Client: The target is the putative DNA-binding protein YizB from Actinomycetes: MDSDRRGQWLRGVLDICVLALLSKGESYGYQLAQALDAAGVGPIQGGTLYPVLLRLQKTGLVTAQWREGNAGPARKYYRLTDDGHAALRAGGSAWLTFVQPVNDIVTKGVTR

The starting nanobody is: QVQLVESGGGVVQPGRSLRLSCAASGFLKNIVESGWYRQAPGKQRELVASIEIDTGTINYADSVKGRFTISRDNSKNTMYLQMNSLKPEDTAVYYCAKVILDINNLLLYWGQGTQVTVSS

Consultant: All structures and binding effects here are computed predictions that only experiments could confirm.

Client: Numbering each chain sequentially, what does L107->I + Y109->D do to the nanobody?

Consultant: It is predicted to be harmful. In the starting CDR3 loop, L107 rests against target P73 and R75, and Y109 also meets that proline. The candidate has no reliable bound model, perhaps because aspartate cannot replace an aromatic ring against proline. The starting design remains our template.

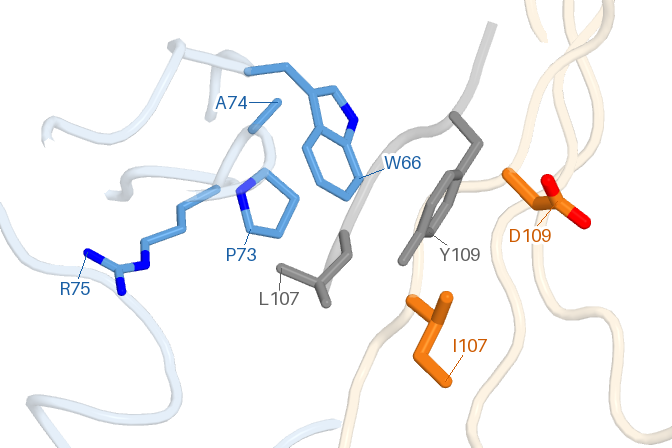
L107->I + Y109->D near target P73 and R75, with old side chains gray, new ones orange and target residues blue. Here and below, any dashes link polar atoms that lie close in one sampled model; the description keeps to bonds found in a majority of the models.

Client: What about V32->L + I103->G?

Consultant: That pair is predicted to be harmless, but is not kept. Leucine in CDR1 meets target Y50 as valine does. Glycine loses I103's backbone hydrogen bond to target G47 and only grazes G46. Binder Y37's hydrogen bond to target W66 and binder E52's salt bridge to target K58 also disappear, suggesting that neither is essential.

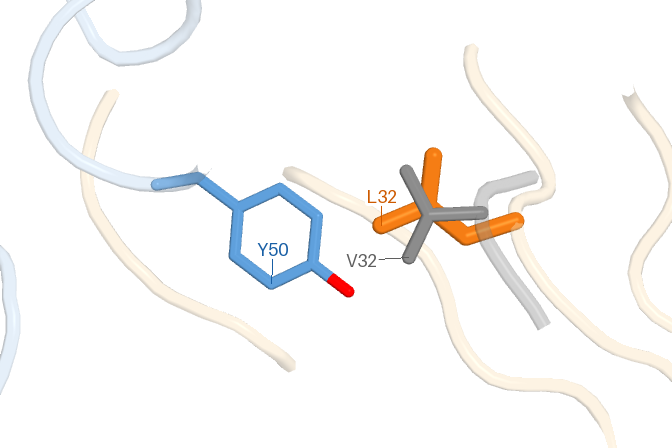
V32->L beside target Y50.

Client: And D54->A + N105->D?

Consultant: This is a far better predicted binder and becomes the template. Position 54, in CDR2, has no consistent target contact either way. N105 hydrogen-bonds to the backbone of target Y30, while aspartate bonds to both G29 and Y30 and lies against R75. A carboxylate plausibly suits backbone amides at a helix start with arginine nearby, although the two mutations are not tested separately.

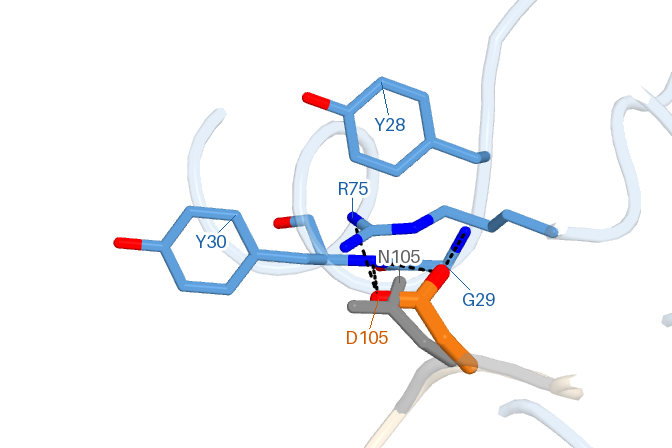
N105->D among target Y28, G29, Y30 and R75.

Client: On that template, how does L101->V + Y109->R fare?

Consultant: It is a poorer predicted binder. These CDR3 positions still touch target Y50 and P73, respectively, so the contacts leave the decline unexplained.

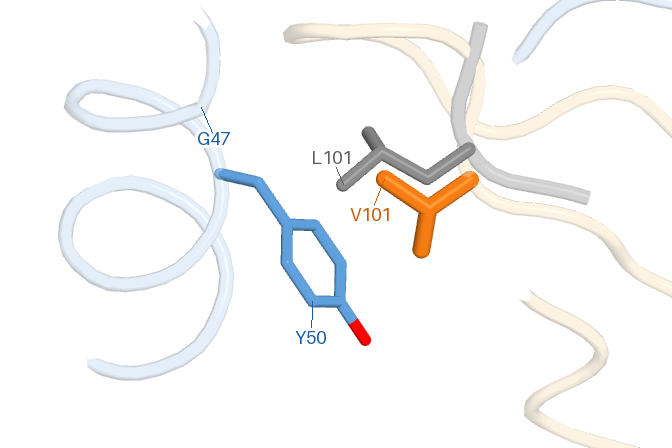
L101->V beside target G47 and Y50.

Client: What happens with L101->D + N104->P?

Consultant: It is predicted to be very harmful. In the template, L101 lies against target Y50 and N104 against target G29, but this candidate cannot be placed with confidence. Aspartate puts charge at a hydrophobic contact and proline restricts the backbone, so either could be responsible.

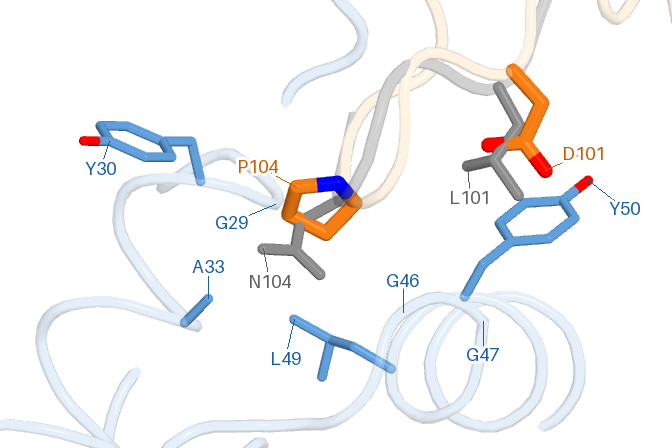
L101->D + N104->P near target G29, G47 and Y50.

Client: How about L107->V + Y109->R?

Consultant: Predicted binding is far poorer. The shorter valine keeps target P73 but no longer reaches R75, and arginine loses the tyrosine's contact with P73. Binder D105 also loses its packing against target R75. Reduced coverage of this patch may explain the drop.

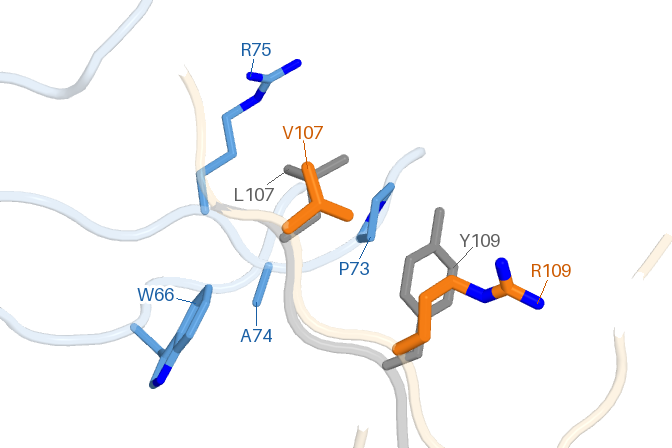
L107->V + Y109->R beside target P73, A74 and R75.

Client: And N104->Q + Y109->M?

Consultant: This candidate is a much poorer predicted binder. The longer glutamine retains target G29, adds A33 and hydrogen-bonds to the backbone of I44, while methionine gives up the tyrosine's contact with target P73. Gaining contacts in one place does not guarantee a better design.

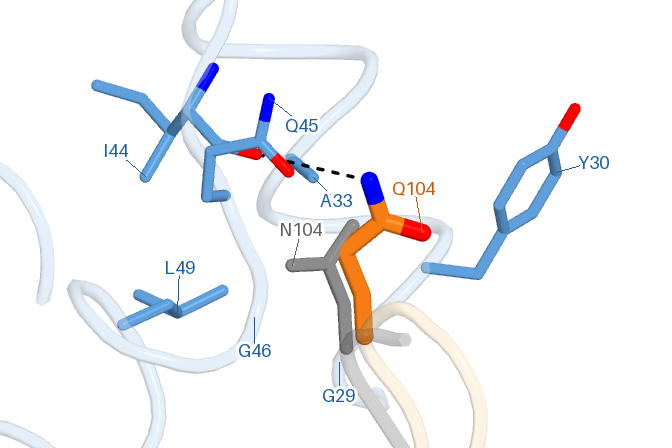
N104->Q near target G29, A33 and I44.

Client: What if the pair is I103->L + N104->Q?

Consultant: It is predicted to be harmless, and the template stays. I103 sits against target G46, which leucine only brushes. Glutamine again bonds to the backbone of target I44 and touches G29, A33, G46 and L49. Its tolerance here points toward Y109->M as the previous candidate's problem, without proving it.

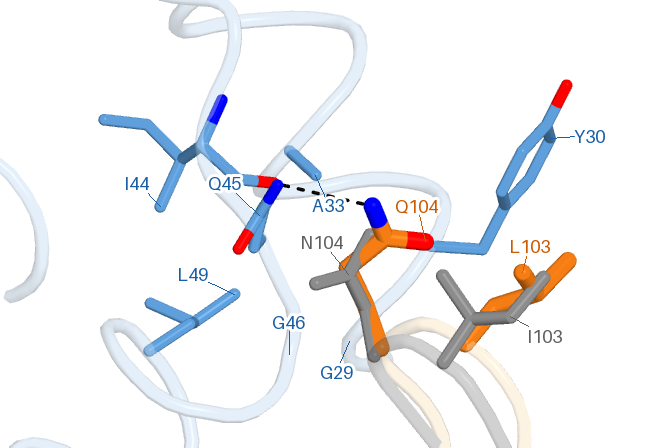
I103->L + N104->Q near target G29, I44, G46 and L49.

Client: What does E52->Q + L101->Y do?

Consultant: The pair is predicted to be strongly harmful. In CDR2, glutamine loses E52's marginal contact with target K58. Tyrosine keeps the leucine's contact with target Y50 and adds a hydrogen bond to the G47 backbone. These contacts do not account for so large a loss.

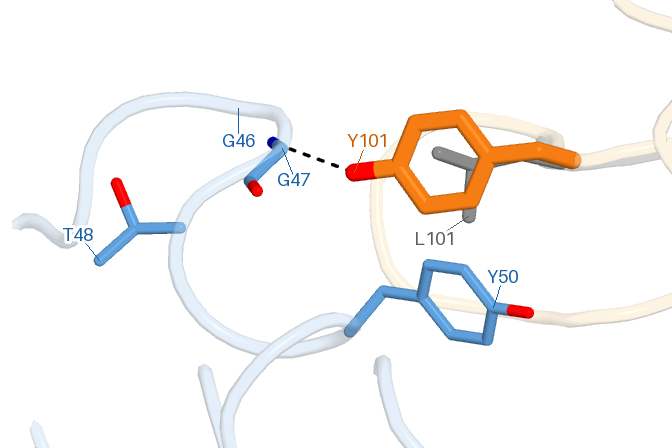
L101->Y beside target G47 and Y50.

Client: And L106->D + L108->M, both in CDR3?

Consultant: Predicted binding is about unchanged, and neither is adopted. Like leucine, D106 contacts target Y50, W66 and K76 and pairs with the K76 backbone. It adds a hydrogen bond to Y50 and a salt bridge to K76, which may offset the cost of burying a charge. M108 preserves the leucine's contact with target W66 and backbone bond to A74, though binder D105 loses its packing against target R75.

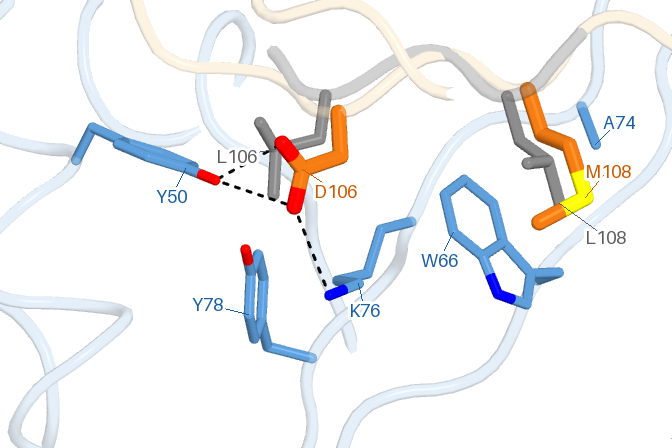
L106->D + L108->M with target Y50, W66, A74 and K76.

Client: How does L101->M + L108->F compare?

Consultant: It is a far poorer predicted binder. The template's leucines cover target Y50 and W66, respectively, whereas this candidate yields no dependable complex. Both replacements are hydrophobic, so shape probably matters too.

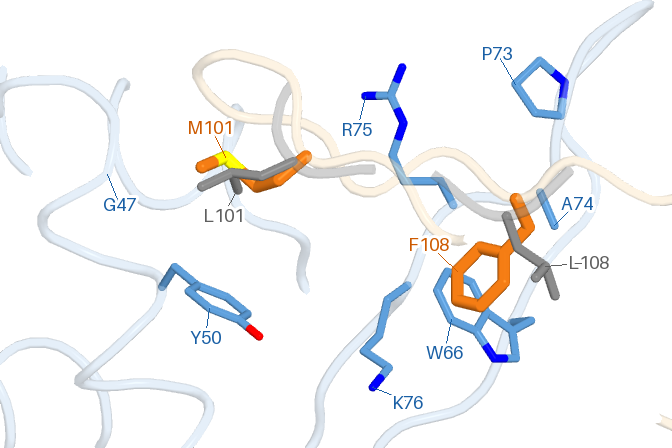
L101->M + L108->F overlaid on the template's pose, near target Y50, W66 and A74.

Client: What about L106->H + L108->F?

Consultant: That is predicted to be very harmful. Both leucines touch target W66 while their backbones pair with a target strand, and no convincing arrangement emerges after the swap. Rigid rings may fit poorly along that strand, though neither mutation can be blamed alone.

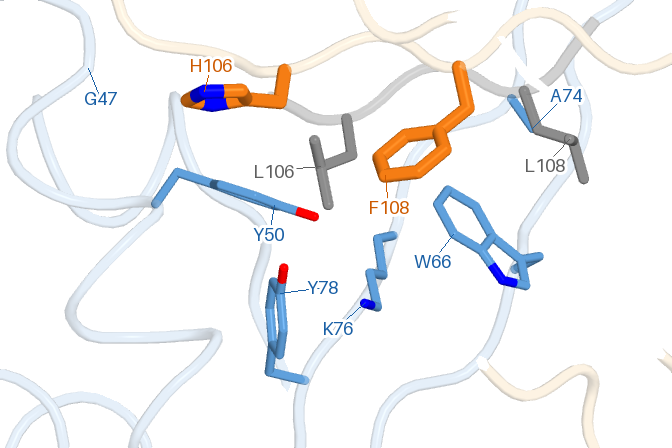
L106->H + L108->F near target W66, A74 and K76.

Client: And L101->N + L106->F?

Consultant: Predicted binding falls sharply. Phenylalanine retains the leucine's contacts with target Y50, W66 and K76, backbone bond included, but the polar asparagine scarcely reaches Y50. Lost hydrophobic cover, extra bulk at 106 or both could be the cause.

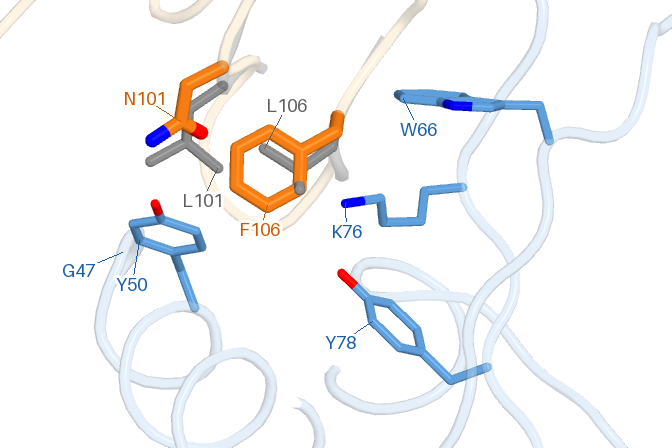
L101->N + L106->F with target Y50, W66 and K76.

Client: What comes of L101->F + Y109->L?

Consultant: A much poorer predicted binder. Its placement is too uncertain to say what replaces the template's contacts with target Y50 and P73. Leucine and an aromatic ring do not appear interchangeable across these two sites.

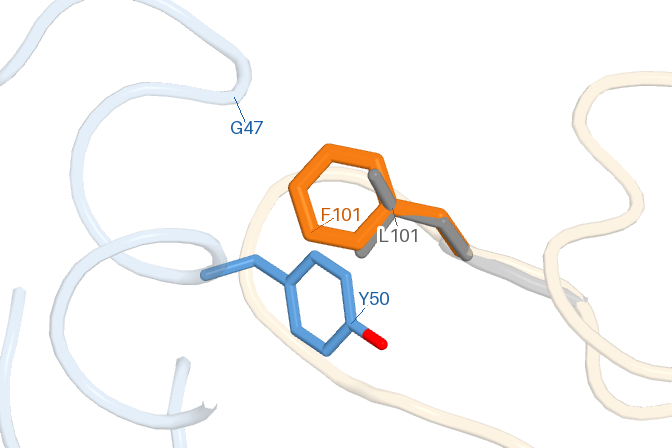
L101->F beside target G47 and Y50.

Client: How about V32->L + V99->I?

Consultant: This pair is predicted to be helpful, and both mutations enter the template. Leucine lightly touches target Y50, where V32 has no stable contact in the preceding template. In CDR3, isoleucine meets target W66 as valine does. Slightly larger hydrophobic side chains may fill space better, but their separate contributions are unknown.

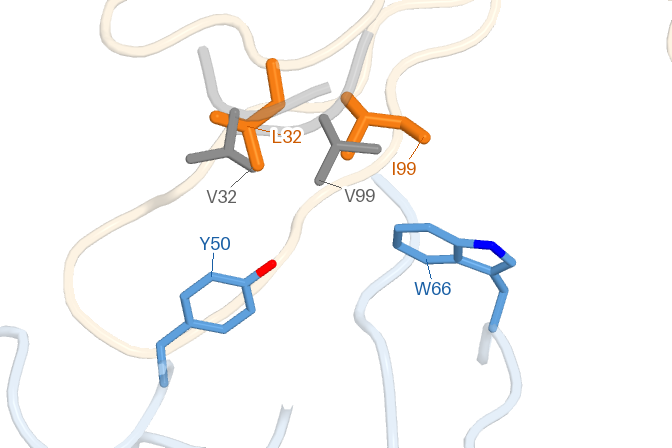
V32->L + V99->I beside target Y50 and W66.

Client: From there, what does I99->M + I103->Q do?

Consultant: It is predicted to be very harmful. Methionine still meets target W66, and glutamine trades packing against target G46 for a backbone bond to G47. Neighbouring binder N104 loses its hydrogen bond to the target Y50 backbone, which suggests an unfavorable shift in the loop.

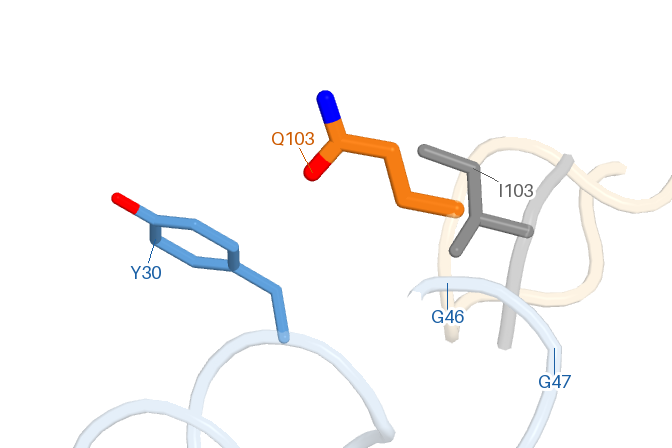
I103->Q near target Y30, G46 and G47.

Client: And L101->Y + Y109->R?

Consultant: This is a far poorer predicted binder. It replaces the leucine against target Y50 and the ring against target P73, and no trustworthy binding mode remains. That echoes the earlier candidates that alter either position.

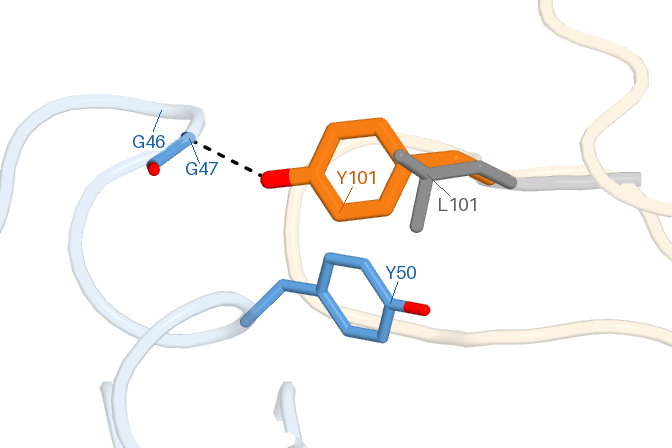
L101->Y near target G46, G47 and Y50.

Client: What about I99->L + L106->V?

Consultant: It is predicted to be harmful. L99 still touches target W66, and V106 keeps target Y50, W66 and K76 along with the backbone bond. With the same partners in place, the contacts offer no clear explanation.

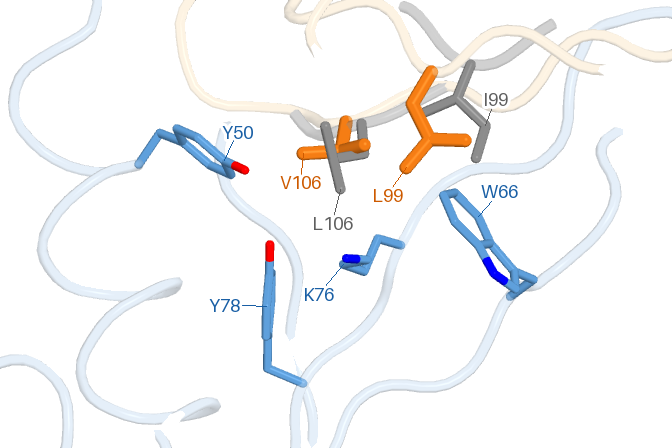
I99->L + L106->V with target Y50, W66 and K76.

Client: And D105->T + L107->P?

Consultant: Predicted binding is far poorer, with no credible bound structure. In this template, D105 bonds to the backbone of target G29 and Y30 and forms a salt bridge with R75, while L107 covers target P73 and R75. Threonine removes the charge, and proline could distort the backbone pairing on either side of it.

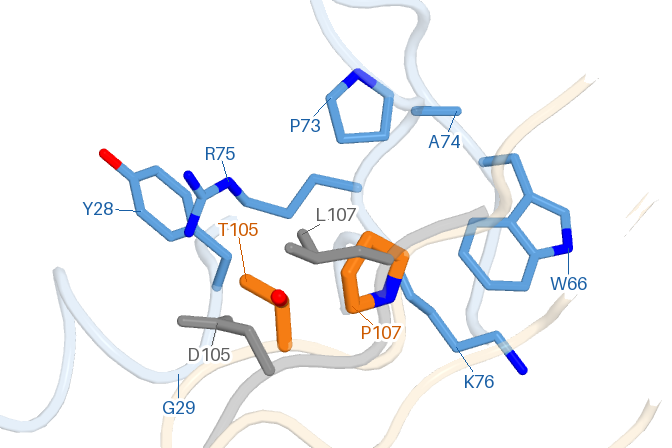
D105->T + L107->P overlaid on the template's pose, near target G29, P73 and R75.

Client: Which design comes out best overall?

Consultant: The one carrying V32->L + D54->A + V99->I + N105->D, a far better predicted binder than the start, with a confidently modelled interface: QVQLVESGGGVVQPGRSLRLSCAASGFLKNILESGWYRQAPGKQRELVASIEIATGTINYADSVKGRFTISRDNSKNTMYLQMNSLKPEDTAVYYCAKIILDINDLLLYWGQGTQVTVSS

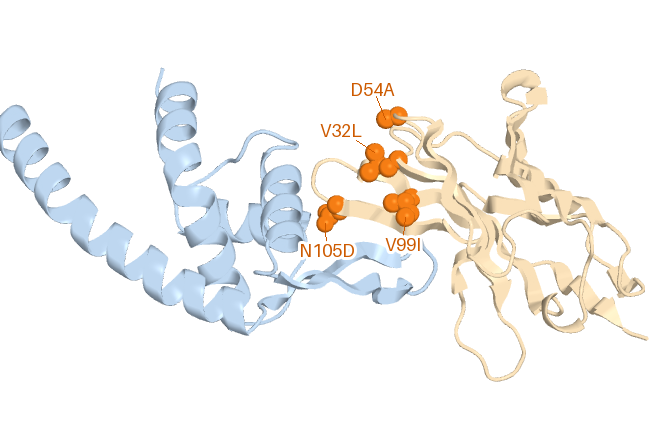
The final complex, with the target pale blue, the binder pale orange and side chains that differ from the start as orange spheres.

Client: So what does this target want from a binder?

Consultant: The predictions favor an interface carried by CDR3. Its polar part has aspartate at 105, facing the target's G29 and Y30 backbone and R75, and asparagine at 104, bonding to the target backbone from G47 through Y50. Glutamine at 104 is tolerated alongside L103.

Around these, they favor aliphatic side chains of particular shapes: binder I99 and L108 on target W66, L101 on target Y50, I103 on target G46, and L107 on target P73 and R75. Binder Y109 adds a ring against that proline. Binder L106 touches target Y50 and W66, and the backbones of 106 and 108 pair with target K76 and A74, an arrangement that also accepts D106 with M108.

Since the mutations come in pairs, individual blame is tentative. Still, the predictions argue against replacing binder L101, L107 or Y109, putting rings at 106 or 108, and introducing proline at 104 or 107.